A nanobody against an archaeal zinc ribbon protein

The surface this nanobody covers combines loops and short strands, rich in hydrophobic side chains, with one face of a neighbouring helix. It belongs to a TFIIB-type zinc ribbon-containing protein from a Methanosarcinales archaeon.

Target: MSDKYDDGYIKVCPICGRSNLFYEMGAYIGMIYHCKNCNYIGPLIVEANKEMIKELKKQYDESIELQESIESETA

Starting nanobody: QVQLQESGGGLVQAGGSLRLSCAVSGSILSILEMGWYRQAPGKQREFVASIFPYGIIGYRDSVKGRFTISRDNAKNTVYLQMNSLKPEDTAVYYCNANLLLRGSSAKLKNYWGQGTQVTVSS

In silico complex, binder last:
């Protein structure tokens, strides 16, 4: 049986791994990507399969959770 | 207040090298992405290079193999090593960063520097 993961690649935010990418007019550069999940603004995206997306999401979510914990301790 | 300050620009002969720096100051938690852009007179600002977490780096095709972006997280600084410079590389170089600030929850904020002039003479 060759039920592999979906081997299609989709375009995702290189920061958070989400696909909420909008190609919009920027202030200086013309058209640019904007991630509506994390607010990344930039010209680069990542084409990723399910496994890469899962890893990007995990690493970003853990990084945010850690930084929020640090911020509340030093407030 | 968050500030991005470029340095390292100047006048150099074709074939020469320059190293640009962009230092981030202010109340930041982390730098998640930084990039270099450039703008020649009368032209639109264009992407040059970006560095992301987890080893992702991107370059404009015309600079691949000549320019190298790197970061020093301890200094909150990103560098652009520019080798084999050509007159076509003449421009104001700007850094741009997607940052997490204290109090910004999980949303990035985007900032631009003021620019540094690079002039490559033939």

All structures here are predicted, and every binding outcome is computed from them, not measured. Numbering runs sequentially along each chain rather than following an antibody scheme. Substitutions are always in the binder, and each mutant is compared with its parent, the best design so far.

In CDR3, N98 packs on target Y40 and hydrogen-bonds to the I41 backbone, G103's backbone bonds to E71, and L108 lies against I15 and C38 through Y40. What is the likely effect of N98->L, G103->K and L108->I?

Result: Likely a loss in binding. No reliable pose emerges, so the cause is unclear, though leucine cannot make N98's side-chain hydrogen bond.

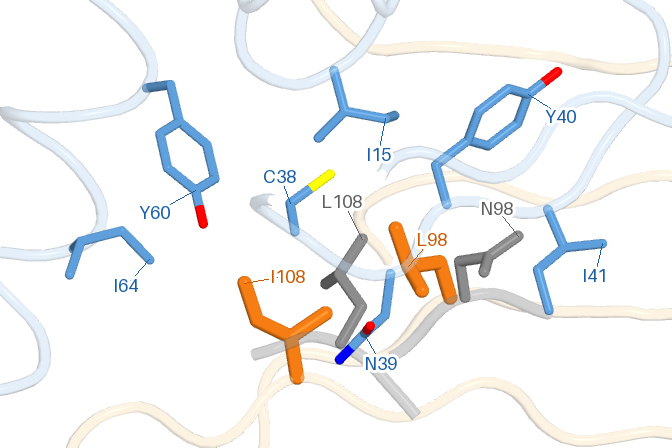
L108->I and N98->L near target C38 through I41, with old side chains gray, new ones orange and target residues blue. The close-ups each come from a single predicted structure, whose polar contacts are dashed; only those that persist from model to model count as bonds in the text.

In CDR2, Y54 packs on target Q59 and I56 grazes P14 and V46, while G103 bonds to E71. What affinity change is expected from Y54->T, I56->G and G103->Q?

Result: None to speak of is predicted. T54 still meets Q59, while G56 and Q103 make no lasting contact, suggesting that the lost interactions contribute little here.

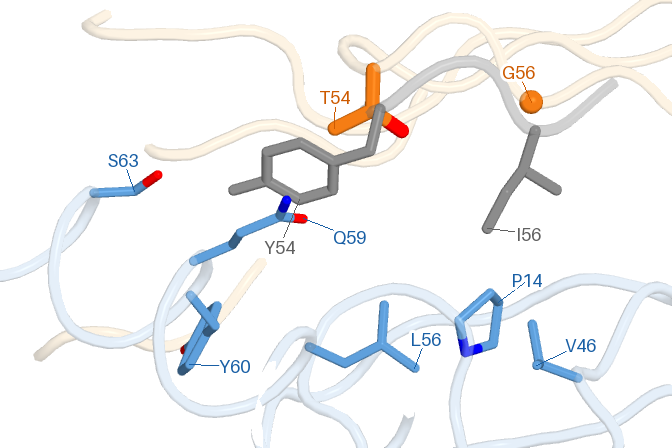
Y54->T and I56->G near target P14, V46 and Q59.

CDR3's L100 and R102 rest on the target helix at I64 and E71, respectively. Does binding rise after L100->I and R102->L?

Result: No, predicted binding falls sharply. The complex cannot be modelled confidently, leaving the responsible substitution unidentified.

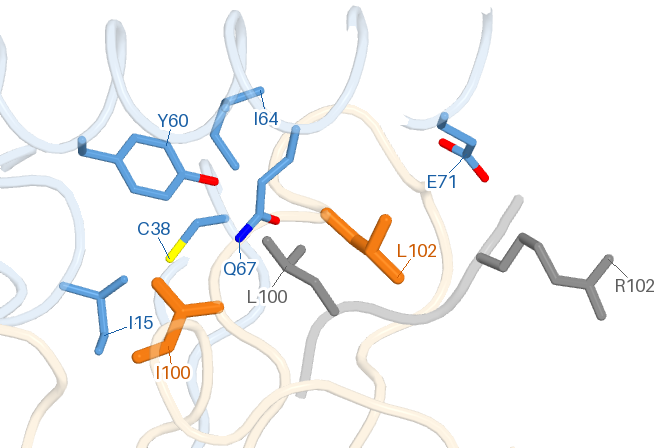
L100->I and R102->L laid onto the parent's pose, near target I64 and E71.

CDR2's G58 brushes target L44, L100 packs on I64, and G103 bonds to E71. Do G58->N, L100->Y and G103->P make a gain-of-affinity mutant?

Result: No, they reduce predicted affinity. N58 packs on L44 and Y100 reaches Q67 too, but proline, lacking a backbone NH, leaves the E71 bond to binder S104. Binder A106 and W112 lose packing on I64 and Y28, perhaps because a bulkier, stiffer CDR3 seats differently.

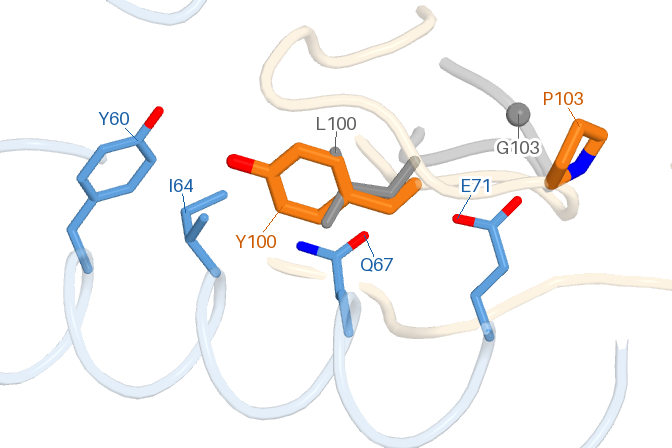
L100->Y and G103->P near target I64, Q67 and E71.

I56 skims target P14 and V46, and N98 contacts Y40 and the I41 backbone. Where does the mutant with I56->L and N98->Q land relative to the parent?

Result: On par in the prediction. The longer Q98 keeps the hydrogen bond and adds packing on I41, while L56 stays peripheral. Gains may be offset by losses, including binder Y37's packing on P43.

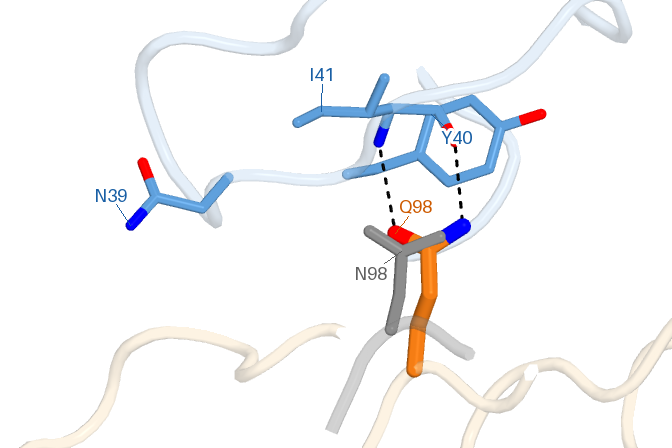
N98->Q beside target N39, Y40 and I41.

In CDR1, S30 hydrogen-bonds to target Q67 and E33 packs on Y40. If S30->L and E33->F were made, would binding suffer?

Result: Yes, modelled binding would suffer. L30 trades the hydrogen bond for packing on S63, and F33 touches Y40 and P43. Binder N98 and L100 lose packing on Y40 and I64, so the larger side chains may displace CDR3.

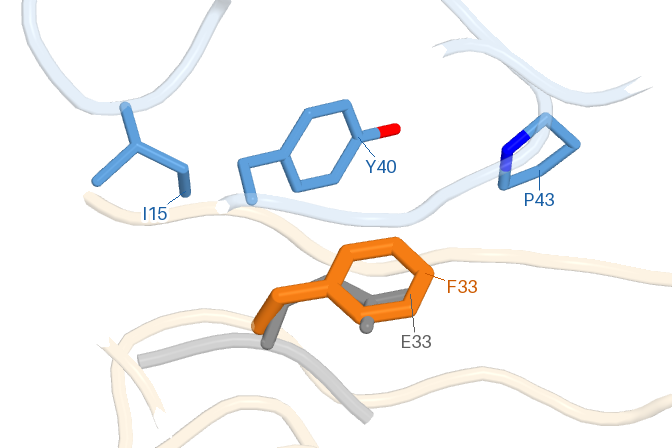
E33->F near target I15, Y40 and P43.

CDR3's S105 grazes target E68, while A106 packs on I64 and bonds through its backbone to Y60. What is the likely effect of S105->G and A106->G?

Result: Likely no real change. The E68 and I64 contacts disappear, but G106 keeps the Y60 bond, which needs no side chain.

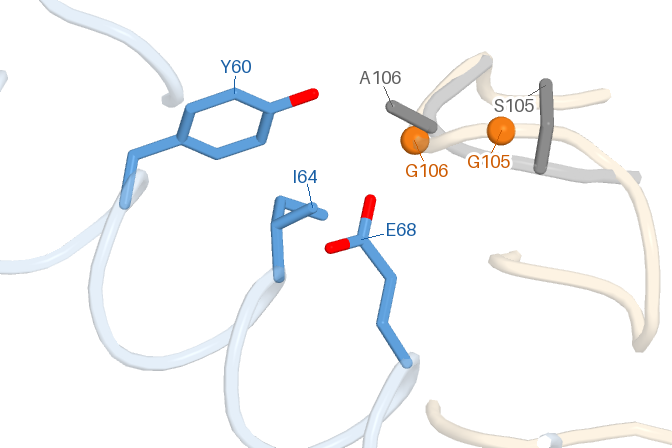
A106->G and S105->G near target Y60, I64 and E68.

CDR2's P53 lightly touches target I15, I56 skims P14 and V46, and N98 contacts Y40 and I41. What affinity change is expected from P53->S, I56->L and N98->Q?

Result: A predicted increase, making this the new parent. Q98 and L56 behave as before, and since that pair alone was neutral, P53->S makes the difference in this combination. S53 only brushes Q59, but binder Y54 now packs on P14 and bonds to its backbone. Removing proline plausibly lets CDR2 settle closer.

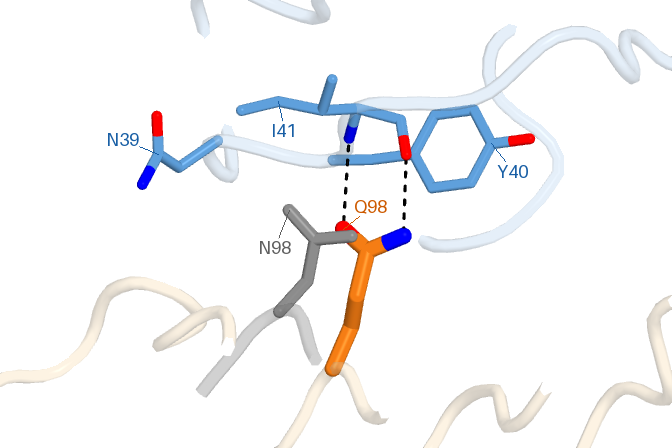
N98->Q next to target Y40 and I41.

G58 grazes target L44, and A106 contacts Y60 and I64. Does binding rise after G58->A and A106->G?

Result: No, predicted binding stays flat. A58 packs on L44 and G106 adds a backbone bond to Q67, but binder F52 and Q98 lose packing on Y40 and I41, possibly cancelling the benefit.

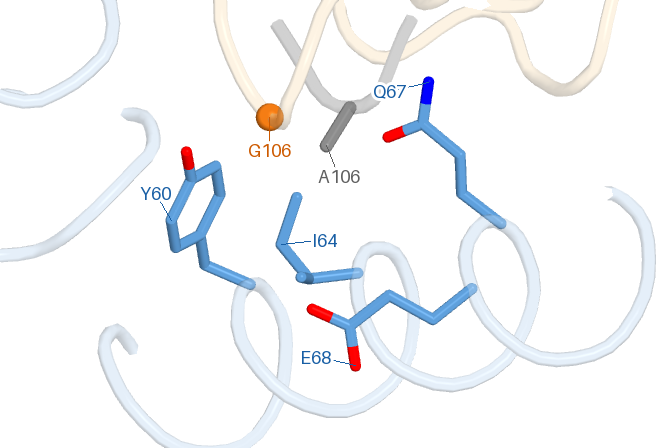
A106->G near target Y60, I64 and Q67.

CDR1's L32 packs on target I15 and Y60, while L100 now only skims S63 and Q67. Do L32->I and L100->M make a gain-of-affinity mutant?

Result: No, computed affinity drops. I32 keeps I15 but loses Y60, and M100 makes only glancing contacts. Leucine's shape may fit better at either position, though these small shifts do not settle the cause.

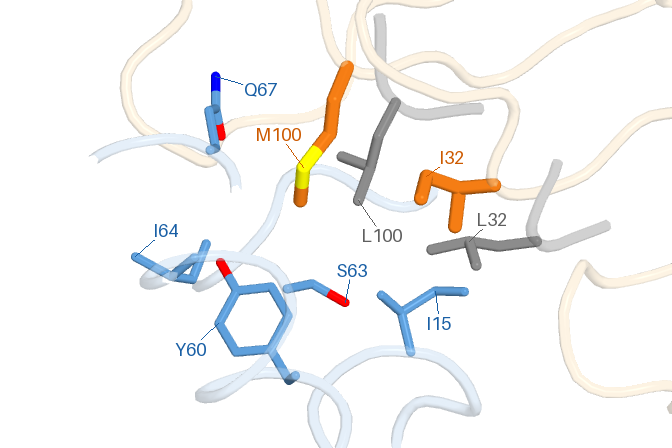
L100->M and L32->I near target I15, Y60 and Q67.

CDR1's L29 packs on target L66 and Q67, and A106 contacts Y60 and I64. Where does the mutant with L29->V and A106->G land relative to the parent?

Result: Above it in predicted binding, so both substitutions are kept. V29 adds packing on I70, and G106 bonds to Y60 and Q67. Earlier mutants containing G106 were neutral, hinting that compact valine suits this hydrophobic helix face, although it is never tested alone.

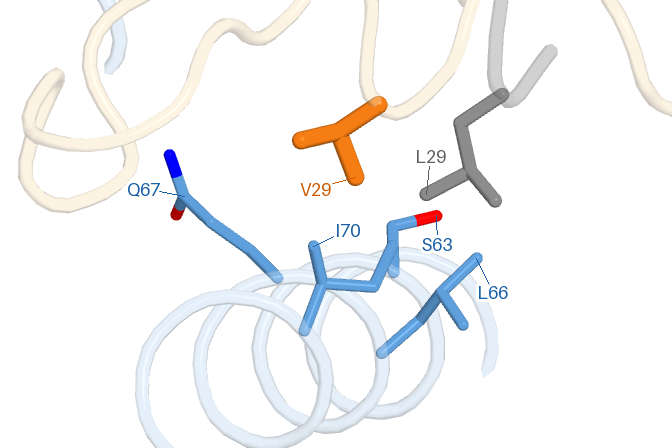
L29->V against target L66, Q67 and I70.

G58 and S105 have only slight contact with target L44 and Q67, respectively. If G58->V and S105->G were made, would binding suffer?

Result: No, it is expected to hold steady. V58 packs on L44, but binder V29 loses L66 and I70. Filling the space beside L44 again seems to exchange one contact for another.

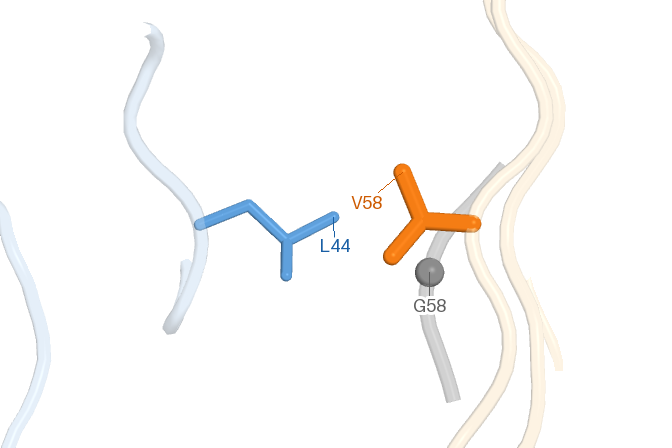
G58->V beside target L44.

In CDR3, S104 bonds to target Q67, G106 bonds to Y60 and Q67, and L108 packs on I15, N39 and Y40 while pairing backbones with C38. What is the likely effect of S104->T, G106->Q and L108->N?

Result: Likely a loss in binding. T104 bonds to Q67 through its backbone, and Q106 loses its bonds. N108 hydrogen-bonds to C38, N39 and Y60 but leaves I15 and Y40, and polar contacts may poorly replace that hydrophobic packing.

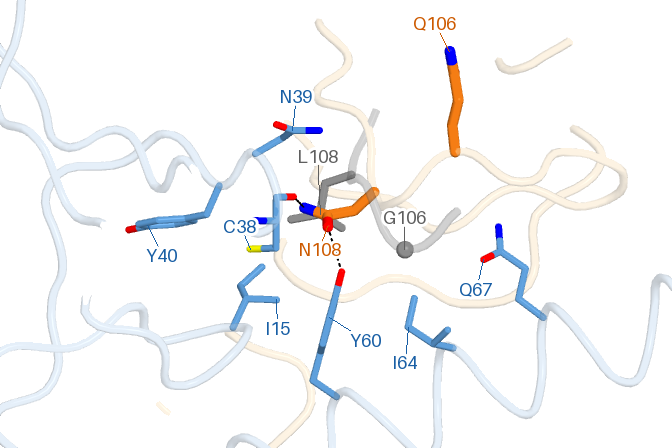
L108->N and G106->Q near target I15, C38, Y40 and Y60.

S30 now just grazes target S63, and CDR3's N110 brushes I41. What affinity change is expected from S30->D and N110->S?

Result: Essentially none is predicted. D30 hydrogen-bonds to S63 and S110 loses touch with the target. A bond at the interface's edge may gain little over bonding to water.

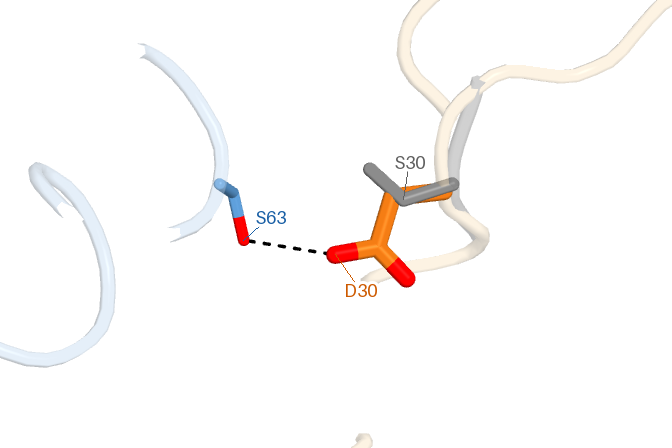
S30->D beside target S63.

In CDR2, S50 skims target L44 and F52 packs on P14, I15, Y40 and L44, while CDR3's L101 bonds through its backbone to Q67. Does binding rise after S50->D, F52->R and L101->E?

Result: No, predicted binding falls steeply, and no dependable pose remains. Putting charges against the hydrophobic patch that F52 covered is a plausible cause, but no substitution is isolated.

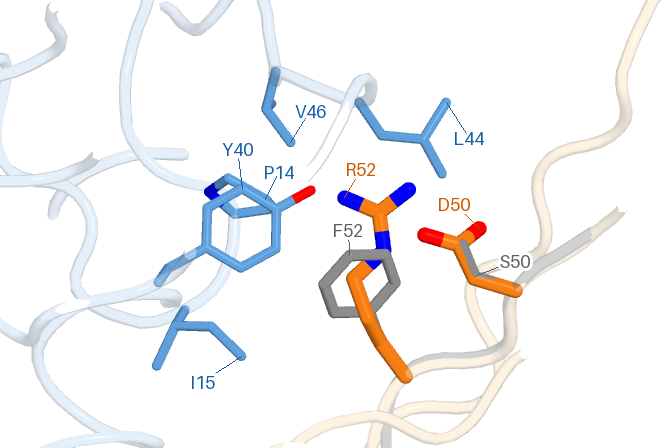
F52->R and S50->D laid onto the parent's pose, near target P14, I15, Y40 and L44.

Y54 bonds to target P14 and packs on P14, L56 and Q59; L101 bonds to Q67; L108 covers I15, N39 and Y40. Do Y54->N, L101->D and L108->Y make a gain-of-affinity mutant?

Result: No, they greatly reduce predicted affinity. N54 and D101 keep their hydrogen bonds, but position 54 loses its packing, and Y108 shifts from N39 and Y40 toward C38 and Y60. Lost packing may be responsible, as may an acid near the acidic target helix.

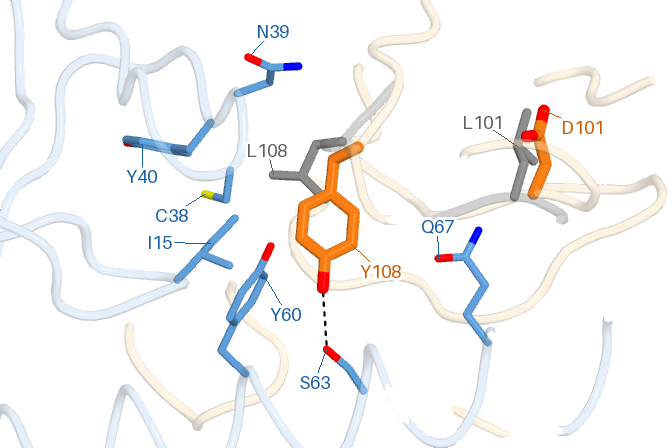
L108->Y and L101->D near target I15, Y40, Y60 and Q67.

S50 and S105 graze target L44 and Q67, respectively, while R102 packs on E71 and bonds to T74. Where does the mutant with S50->V, R102->L and S105->T land relative to the parent?

Result: Level with it in the prediction. V50 packs on L44, and L102 trades the T74 bond for packing on I70. Arginine appears dispensable here, casting suspicion on L100->I for the earlier large loss, though the parent differed.

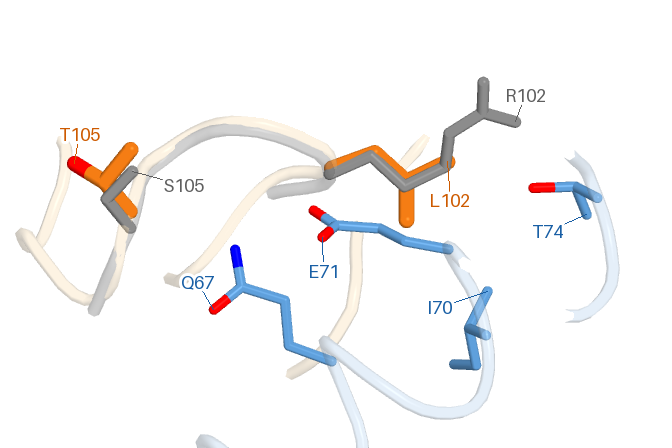
R102->L and S105->T near target Q67, I70, E71 and T74.

S30 brushes target S63, S105 brushes Q67, and CDR3's K109 has no lasting target contact. If S30->R, S105->G and K109->D were made, would binding suffer?

Result: No, predicted binding would actually improve, and this mutant becomes the parent. R30 bonds to S63 and packs on S63 and L66, while G105 and D109 add no contacts. Arginine's reach and positive charge may suit the acidic helix, but the credit cannot be divided.

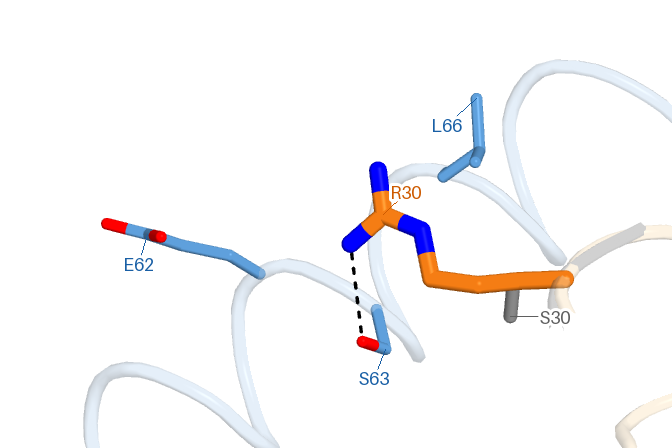
S30->R near target E62, S63 and L66.

V29 packs on target L66, Q67 and I70, binder L56 skims P14 and V46, and G106 bonds to Y60 and Q67. What is the likely effect of V29->S, L56->N and G106->W?

Result: Likely a large loss in binding, with no trustworthy pose. Tryptophan may crowd the helix and serine may weaken hydrophobic packing, but both explanations are guesses.

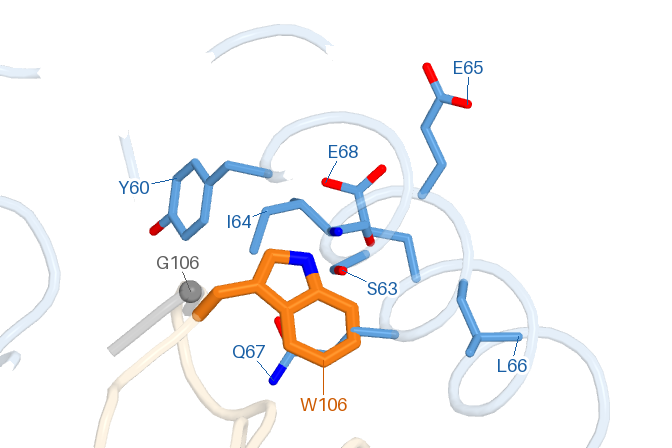
G106->W laid onto the parent's pose, near target Y60, I64 and Q67.

The best design carries L29->V, S30->R, P53->S, I56->L, N98->Q, S105->G, A106->G and K109->D. It has a confidently modelled interface and is predicted to bind far better than the start.

Final nanobody: QVQLQESGGGLVQAGGSLRLSCAVSGSIVRILEMGWYRQAPGKQREFVASIFSYGLIGYRDSVKGRFTISRDNAKNTVYLQMNSLKPEDTAVYYCNAQLLLRGSGGKLDNYWGQGTQVTVSS

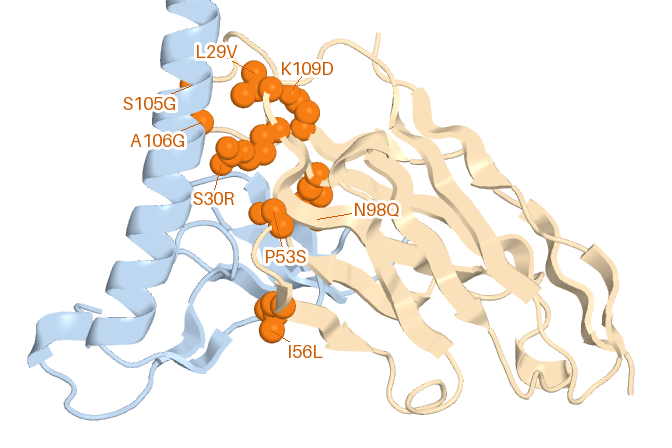
The final complex, with the target pale blue, the binder pale orange and side chains differing from the start as orange spheres.

Against this target, the predictions favor hydrophobic cover over P14, I15, Y40, P43 and L44, supplied by binder L32, F47, F52 and L108, with framework Y37, R45 and W112 against target Y28 and I29. They favor an amide at binder 98 for the target's I41 backbone, and serine at 53 beside a tyrosine that reaches target P14. Along the helix, they favor a compact hydrophobe at binder 29, arginine at 30, leucine at 100 and a small residue at 106, where the backbone bonds to target Y60 and Q67.

Extra packing on target L44 from binder 50 or 58 brings no predicted gain. The changes to avoid, all judged from combined substitutions, are charges at binder 50 and 52, acids at 101, bulk at 33 or 106, and replacement of the leucines at 100 and 108.